# Reshaping a nanobody against a Hamiltosporidium protein

A leucine near the end of the target chain, touched by CDR1 and CDR3 alike, is the landmark of this binding site. The target is a putative N-acetyltransferase from Hamiltosporidium, possibly one domain of it, and the binder is a nanobody. Every structure and change in binding described here is computed, and none has been measured.

Target sequence: MEYENKIIFEHTSIKNILEMIKIDKLIYPLKYRKTFYGQLCNSQVKHGYLFLLDQKYIGCCSYEIDKECSNAYIMTFGIVNTFRRKGIGKICLEKLEKKLLNEFGIPIFRLHVQTSNSEALSFYKKNGYEVIKIEESYYRNILPKSAYFLEKSFLI

Starting nanobody: QVQLVESGGGLVQAGGSLRLSCTASGRVSGIRMNAWFRQAPGKEREFLATVLLLTDETYYMDSVKGRFTISRDKGKNTVYLQMDSLKPEDTAVYYCTALVKLGRYKKYWGQGTQVTVSS

Computed backbone of the complex, before any changes:
């Protein structure tokens, strides 16, 4: 299915941040702190998007750009379970990568995936991400504590 | 170990054109990407355009798309920014950058060149 022209990114702001919190609760078992969401409304280096399809919020993401503006760390990225079909996750990821290149000139994207999360690992690898290393004690409060560190570059 | 020198800035009337040049020297073989940024007085530095050296793909921020063109001359290690239909709000210091693979990626900045667009 071709959803590319139907998905709209809405930048996080005071007006919509509560919708992002609702979406994150549907996707993740962990609760992020208020300061995390506040930064997505006000920071020059931390940003968030809500994904809209047919006037419905279907997912969201957040990222941080590094001080050198050479890479972005994708802090969160997810699609609500009922919309996890027909390549929507891939479309949103590709749109995010293009926005980062177009808005900040950033060609390198990095993230962590918990080592037990084989579905997320498979998703990112199919989308051009490579495992760079395993960090054995990345997570503090969940098991396993280890994470894959993944990177994609448009420069290779 | 890469040095970037911008040139071509100056004063121009609204509606006019300028071509900026940025010449790289030093260990230039590792350059993977060139980009242009600008910074207006009292504002944050903003991205304008980039060229990926492996593929020659170019990308532009929306506000300059169609007016600005990034290009390069491999033989001279030079990247250009052609700026057409200039507006007073384009007044800024313009910086070129290179993203270089030297083991890890490292970003280099030029010193900048002033562009002033008068109405």
């Amino acid at each position: 299915m071709e959803y590319e022209n139907k998905i709209i990114f809405e930048h996080t702001s005071i007006k919509n941040i509560l919708e992002m919190i609702k979406i994150d609760k549907l996707i993740y078992p962990l609760k992020y702190r208020k300061t995390f969401y506040g930064q997505l409304c006000n920071s020059q280096v931390k940003h968030g998007y809500l994904f809209l399809l047919d006037q419905k919020y279907i997912g969201c993401c957040s990222y941080e750009i590094d001080k050198e503006c050479s890479n972005a760390y994708i802090m969160t990225f997810g699609i609500v379970n009922t919309f996890r079909r027909k390549g929507i996750g891939k479309i949103c990821l590709e749109k995010l990568e293009k926005k980062l290149l177009n808005e900040f000139g950033i060609p390198i994207f990095r993230l962590h995936v918990q080592t037990s999360n084989s579905e997320a690992l498979s998703f990112y690898k199919k989308n051009g991400y490579e495992v760079i290393k395993i960090e054995e004690s990345y997570y503090r409060n969940i098991l396993p504590k280890s994470a894959y560190f993944l990177e994609k570059s448009f420069l290779i | 170990q890469v040095q970037l020198v911008e040139s071509g800035g100056g004063l121009v009337q609204a509606g006019g054109s300028l071509r900026l040049s940025c010449t790289a020297s030093g260990r230039v073989s590792g350059i993977r990407m060139n980009a242009w940024f600008r910074q207006a007085p009292g504002k944050e530095r903003e991205f304008l355009a980039t060229v990926l050296l492996l593929t020659d793909e170019t990308y532009y921020m929306d506000s300059v798309k169609g007016r600005f063109t990034i290009s390069r001359d491999k033989g001279k290690n030079t990247v250009y920014l052609q700026m057409d239909s200039l507006k007073p709000e384009d007044t800024a210091v313009y910086y070129c950058t290179a993203l270089v693979k030297l083991g890890r990626y490292k970003k280099y900045w030029g010193q900048g060149t002033q562009v002033t667009v008068s109405s």

Numbering is sequential along each chain, with no antibody scheme applied. Replaced residues always belong to the binder, and the residues they contact to the target. Each variant is compared with the parent sequence, the best design up to that point.

## Arg32Glu and Leu54Ala

Arg32 in CDR1 rests on the target's Leu155, while Leu54 in CDR2 grazes Leu155 and Ile156. What follows from reversing one's charge and shortening the other?

Prediction: The pair is computed to be highly unfavorable, and no reliable pose emerges. Both replacements may weaken the cover over the target's hydrophobic tail.

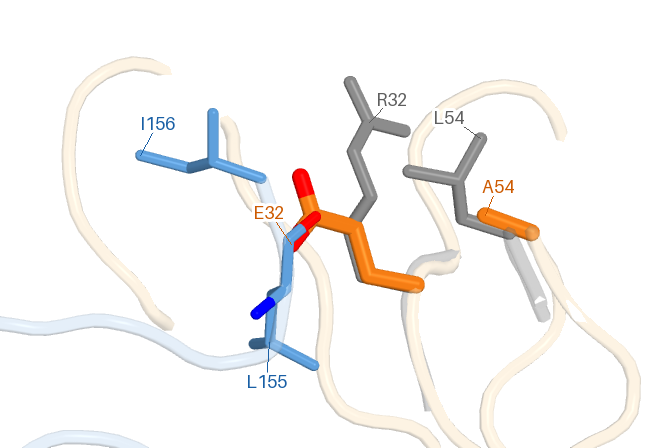
Arg32Glu and Leu54Ala overlaid on the parent pose near Leu155 and Ile156, with old side chains gray, new ones orange and target residues blue. Only one of the repeated predictions is pictured each time, with dashes for its possible hydrogen bonds; the text follows the consensus of the predictions, so the two can differ.

## Leu52Gly and Tyr59Phe

In CDR2, Leu52 brushes Phe154 and Leu155, and Tyr59 lies against Leu101. How does the binder fare without the leucine side chain and the tyrosine hydroxyl?

Prediction: It is less likely to bind, by the model. The pose changes, with Phe59 on the target's Gln44 and Phe104, and Gly52 just reaching Asn102 and Glu103. The removed groups may help position the nanobody.

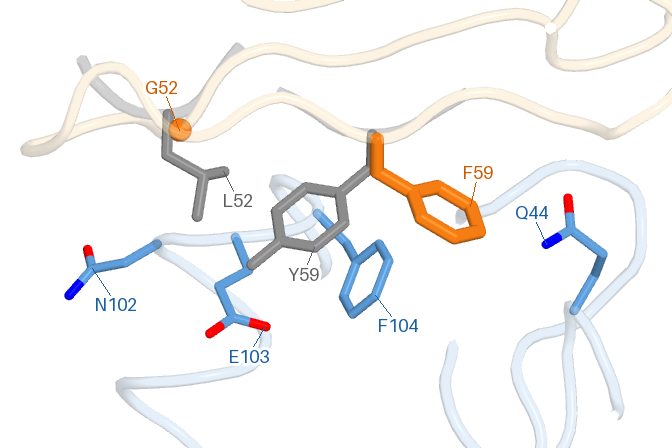
Tyr59Phe and Leu52Gly near Gln44, Asn102, Glu103 and Phe104, with the parent overlaid on the new pose.

## Arg32Phe and Leu99Val

Arg32 touches Leu155, and Leu99 in CDR3 sits against Ser70, Pro107 and Leu155. Do a ring and a shorter branched chain suit these positions?

Prediction: Binding is far less likely in the model, which finds no dependable pose. Valine may fall short, or phenylalanine may crowd the tail.

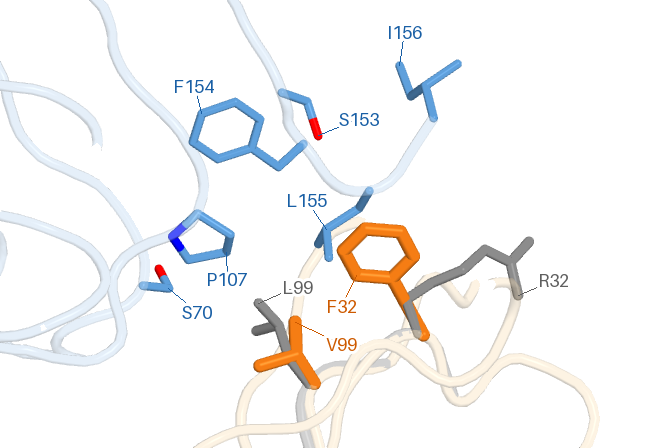
Leu99Val and Arg32Phe overlaid on the parent pose near Ser70, Pro107 and Leu155.

## Arg32Gln and Lys107Arg

Arg32 lies on Leu155, and Lys107 in CDR3 hydrogen-bonds to the backbone of Cys69. What do glutamine and arginine offer?

Prediction: The change is computed to be favorable, and this variant becomes the parent sequence. Gln32 keeps the Leu155 contact, while Arg107 bonds to the backbone of Glu68, Cys69 and Gly105. The binder's Met33 also reaches Gly105, and its Trp109 bonds to Glu68. Arginine's broad array of hydrogen-bond donors plausibly suits backbone carbonyls, though Gln32 may share the credit.

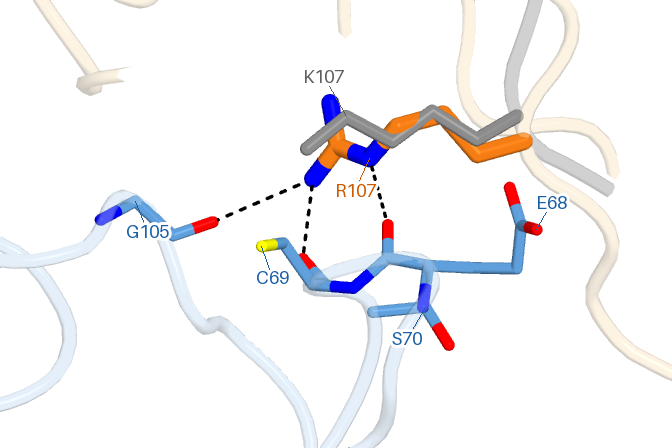
Lys107Arg beside Glu68, Cys69, Ser70 and Gly105.

## Tyr59Leu and Arg107Thr

Tyr59 meets Leu101, and Arg107 bonds to the backbone of Glu68, Cys69 and Gly105. Can smaller residues take their places?

Prediction: The model rates this strongly unfavorable and cannot place the binder with confidence. Threonine probably lacks arginine's reach, and leucine lacks tyrosine's ring and hydroxyl.

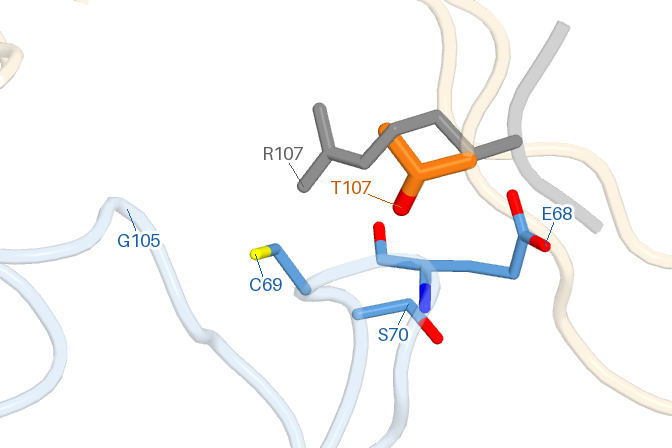
Arg107Thr beside Glu68, Cys69, Ser70 and Gly105.

## Tyr59Thr and Leu99Tyr

Tyr59 rests on Leu101, and Leu99 on Ser70, Pro107 and Leu155. What if the first shrinks and the second grows?

Prediction: The variant is much less likely to bind, by the model. Tyr99 adds packing on Ile108 and a bond to Ser70's backbone, but Thr59 trades Leu101 for Asn102, and the binder's Arg107 releases Glu68's backbone. The new contacts seem not to repay those lost.

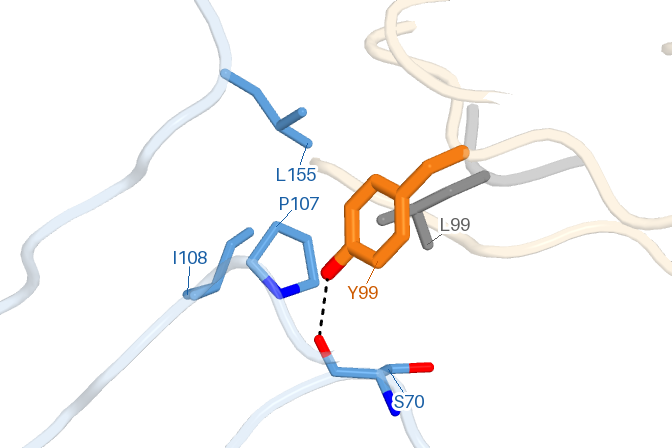
Leu99Tyr among Ser70, Pro107, Ile108 and Leu155.

## Met33Ala and Thr55Ser

Met33 in CDR1 contacts Gly105, Pro107 and Leu155, whereas Thr55 in CDR2 has no lasting partner. What does trimming both do?

Prediction: By the model, binding becomes more likely, so both replacements are carried forward. Ala33 only skims Leu155, and Ser55 stays free. The binder's Leu52 now packs on Phe154, its Met61 forms a backbone-to-backbone bond with Asn102, and its Arg107 backbone bonds to Glu68. Some contacts lapse, including Leu99 with Leu155 and Arg107 with Gly105. Less bulk may let the nanobody settle differently, though neither replacement is tested alone.

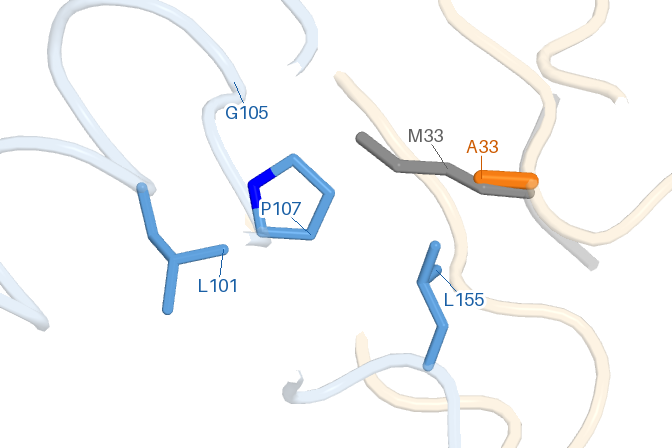
Met33Ala near Leu101, Gly105, Pro107 and Leu155.

## Gln32Thr and Tyr59Leu

Gln32 touches Leu155, and Tyr59 now spans Leu101 and Asn102. How do threonine and leucine compare?

Prediction: They are computed to be very unfavorable. Thr32 holds Leu155, but Leu59 keeps only Leu101. The binder's Tyr105 gains Ser153, while its Leu52 leaves Phe154 and its Met61 leaves Asn102. Tyrosine may support these neighboring contacts.

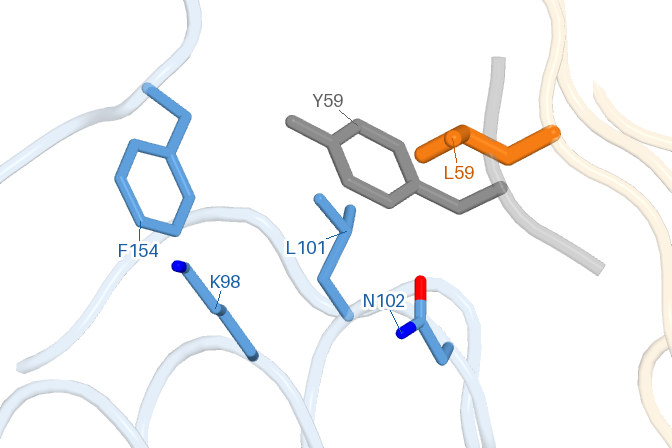
Tyr59Leu near Lys98, Leu101, Asn102 and Phe154.

## Leu102Ile and Arg104Asp

Neither Leu102 nor Arg104, both in CDR3, holds a steady contact. Does an isomer swap plus a charge reversal matter here?

Prediction: The computed effect is favorable, making this the new parent sequence. Ile102 remains unengaged, but Asp104 forms a salt bridge with the target's Arg110, and the binder's Arg107 packs on Glu68. Putting an opposite charge where a like charge stood is the probable reason.

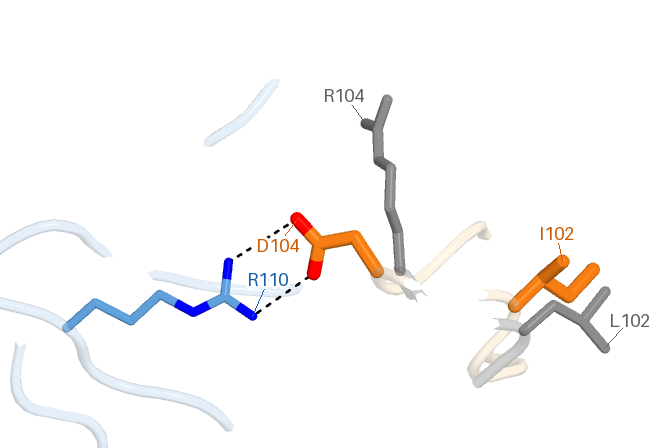
Arg104Asp and Leu102Ile, with the target's Arg110.

## Tyr59Phe and Arg107Phe

Tyr59 now bonds to Lys98 while packing on Leu101 and Asn102, and Arg107 grips Glu68 and Cys69. Can phenylalanine serve at both?

Prediction: The model makes binding far less likely and gives no trustworthy pose. Phenylalanine's side chain can reproduce neither residue's hydrogen bonds, which may explain it.

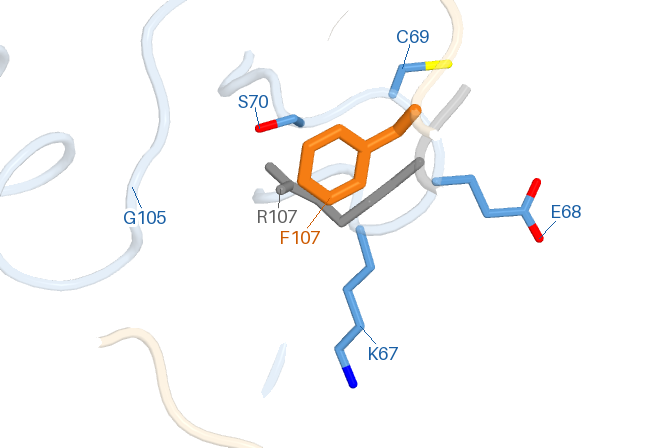
Arg107Phe beside Lys67, Glu68, Cys69, Ser70 and Gly105.

## Tyr59Phe and Asp104Ser

Tyr59 bonds to Lys98, and Asp104 pairs with Arg110. What happens without the hydroxyl and the negative charge?

Prediction: A large unfavorable change is computed. Phe59 retains only Leu101, Ser104 finds no steady partner, and the binder's Met61 loses Asn102. Losing polar anchors in both loops probably loosens the fit.

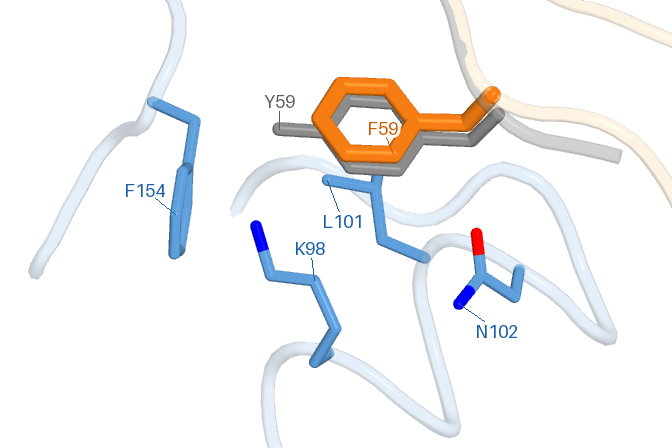
Tyr59Phe near Lys98, Leu101, Asn102 and Phe154.

## Leu99Phe and Asp104Asn

Leu99 lies on Ser70 and Pro107, and Asp104 bridges to Arg110. How does a ring fare alongside a neutral amide?

Prediction: This binder is much less likely to bind, by the model. Phe99 extends to Ile108 and Leu155, but Asn104 leaves Arg110 and the binder's Arg107 loses some of its hold on Glu68. Extra packing apparently cannot offset this, and the ring itself may shift CDR3.

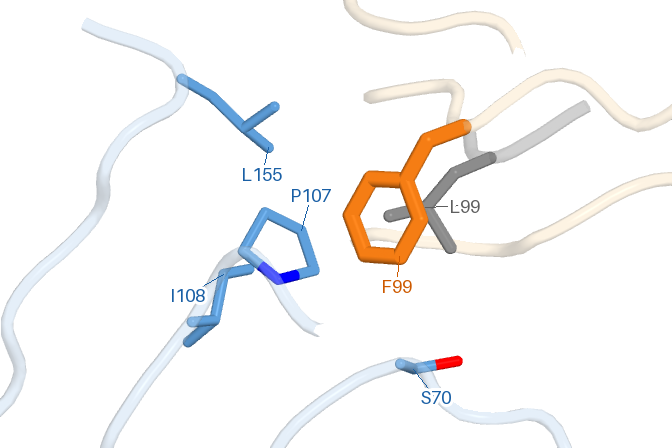
Leu99Phe among Ser70, Pro107, Ile108 and Leu155.

## Tyr59Ile and Arg107His

Tyr59 engages Lys98, Leu101 and Asn102, while Arg107 holds Glu68 and Cys69. What do isoleucine and histidine make of these sites?

Prediction: The computation finds them sharply unfavorable. Ile59 keeps only Leu101, and His107 merely grazes Glu68 and Ser70. In the binder's framework, Phe37 loses Cys69 and Met61 loses Asn102. Both new side chains are probably too short.

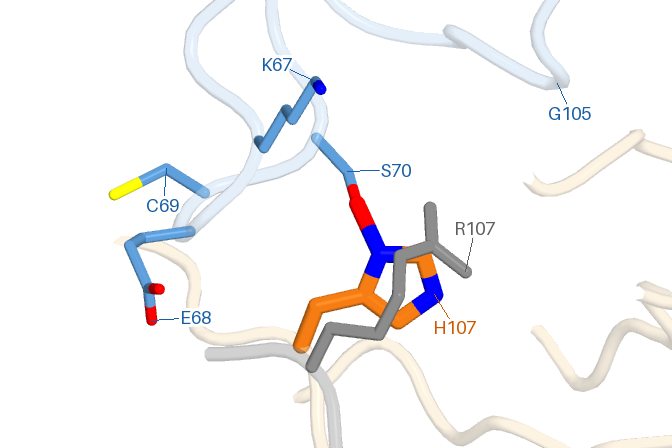
Arg107His beside Lys67, Glu68, Cys69, Ser70 and Gly105.

## Leu53Val and Asp56Gly

Leu53 and Asp56 in CDR2 make no lasting contact with the target. What comes of shrinking them?

Prediction: The computed effect is essentially neutral, and the parent sequence stays. Val53 and Gly56 are also unengaged, which likely explains the tolerance.

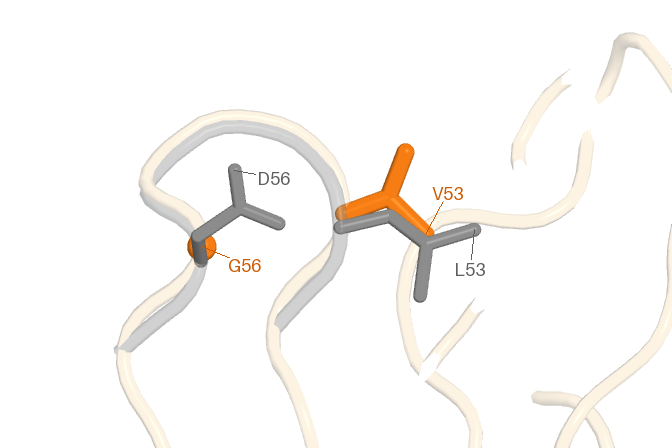
Leu53Val and Asp56Gly, with no target residue near enough to draw.

## Thr50Lys and Tyr105Asn

Thr50 in CDR2 skims the target's Gly105, and Tyr105 in CDR3 covers Ile108 and Leu155. How are a long cation and a small amide received?

Prediction: Binding is modelled as far less likely, with no convincing pose. Asparagine probably covers the hydrophobic patch poorly, and lysine may crowd the interface.

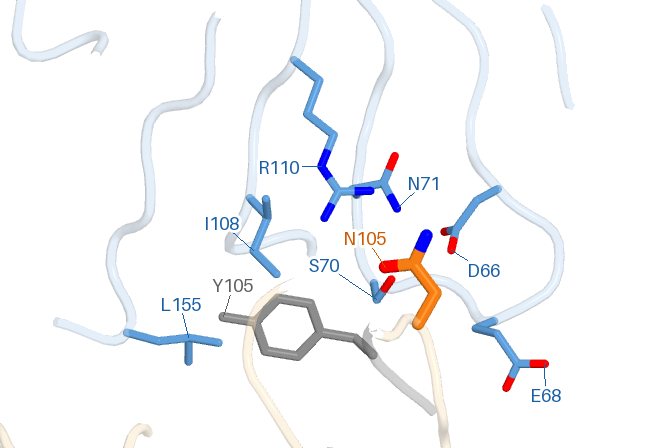
Tyr105Asn overlaid on the parent pose near Ile108, Arg110 and Leu155.

## Leu54Tyr and Asp104Trp

Leu54 packs on Ile156, and Asp104 pairs with Arg110. What do large aromatics bring?

Prediction: They are computed to be strongly unfavorable. Tyr54 stays on Ile156, but Trp104 has no steady partner, and the binder's Tyr59 and Met61 both lose Asn102. The missing salt bridge is a likely contributor.

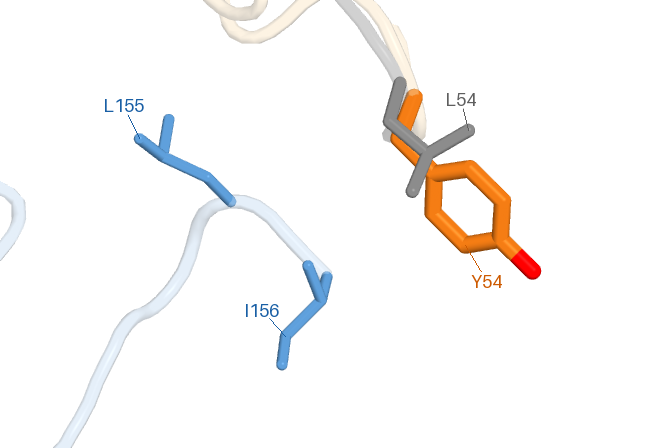
Leu54Tyr beside Leu155 and Ile156.

## Asp104Asn and Lys106Met

Asp104 bridges to Arg110, and Lys106 in CDR3 brushes Glu68. What if both become neutral?

Prediction: The variant is less likely to bind, by the model. Asn104 hydrogen-bonds to Arg110, Met106 is unengaged, and the binder's Arg107 backbone releases Glu68. A neutral bond seems a weaker substitute for the salt bridge, though losing lysine may also count.

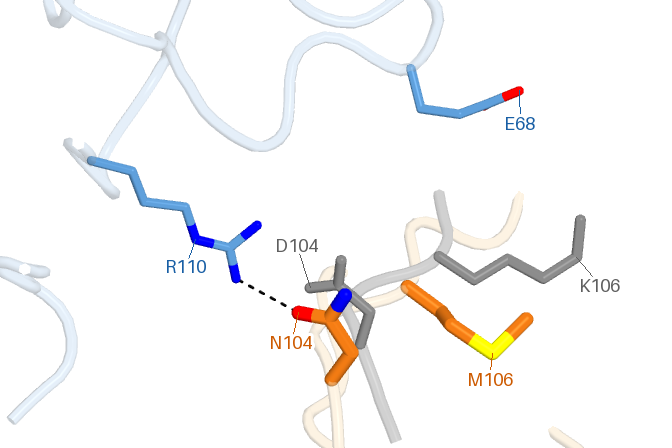
Asp104Asn and Lys106Met near Glu68 and Arg110.

## What this target wants from a binder

The best design carries Arg32Gln, Met33Ala, Thr55Ser, Leu102Ile, Arg104Asp and Lys107Arg. It has a confidently modelled interface and is predicted to be far more likely to bind than the starting nanobody.

Final nanobody: QVQLVESGGGLVQAGGSLRLSCTASGRVSGIQANAWFRQAPGKEREFLATVLLLSDETYYMDSVKGRFTISRDKGKNTVYLQMDSLKPEDTAVYYCTALVKIGDYKRYWGQGTQVTVSS

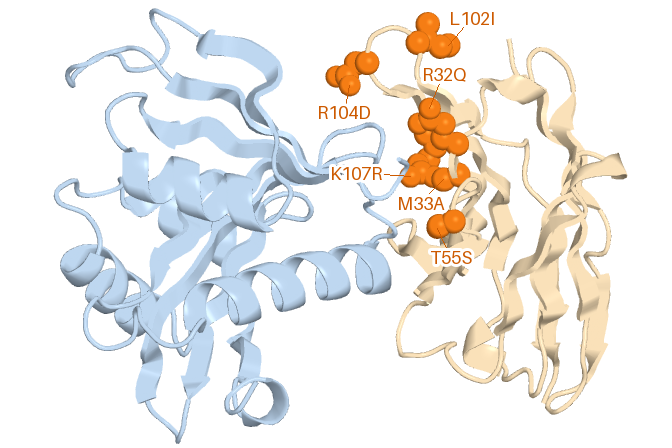
The final complex, with the target pale blue, the binder pale orange and side chains that differ from the start as orange spheres.

Because replacements come in pairs, each position's role is inferred. The predictions favor a long hydrogen-bond donor, arginine, at binder position 107 for the Glu68–Cys69 backbone, and aspartate at 104 opposite the target's Arg110. They favor tyrosine at 59, with its ring on Leu101 and Asn102 and its hydroxyl toward Lys98.

In the modelled packing, the binder's Leu52, Gln32 and Leu54 cover Phe154, Leu155 and Ile156, its Tyr105 covers Ile108 and Leu155, and its Leu99 meets Ser70 and Pro107. The framework contributes too: Phe47 lies along target residues 102–105, Phe37 touches Cys69, and the backbone of Tyr60 and Met61 bonds to Asn102.

The predictions favor a small residue at binder position 33 and tolerate trimming at 53 and 56. They argue against giving up Tyr59, Arg107 or Tyr105, neutralizing Asp104, or resizing Leu99, even when a larger ring adds contacts.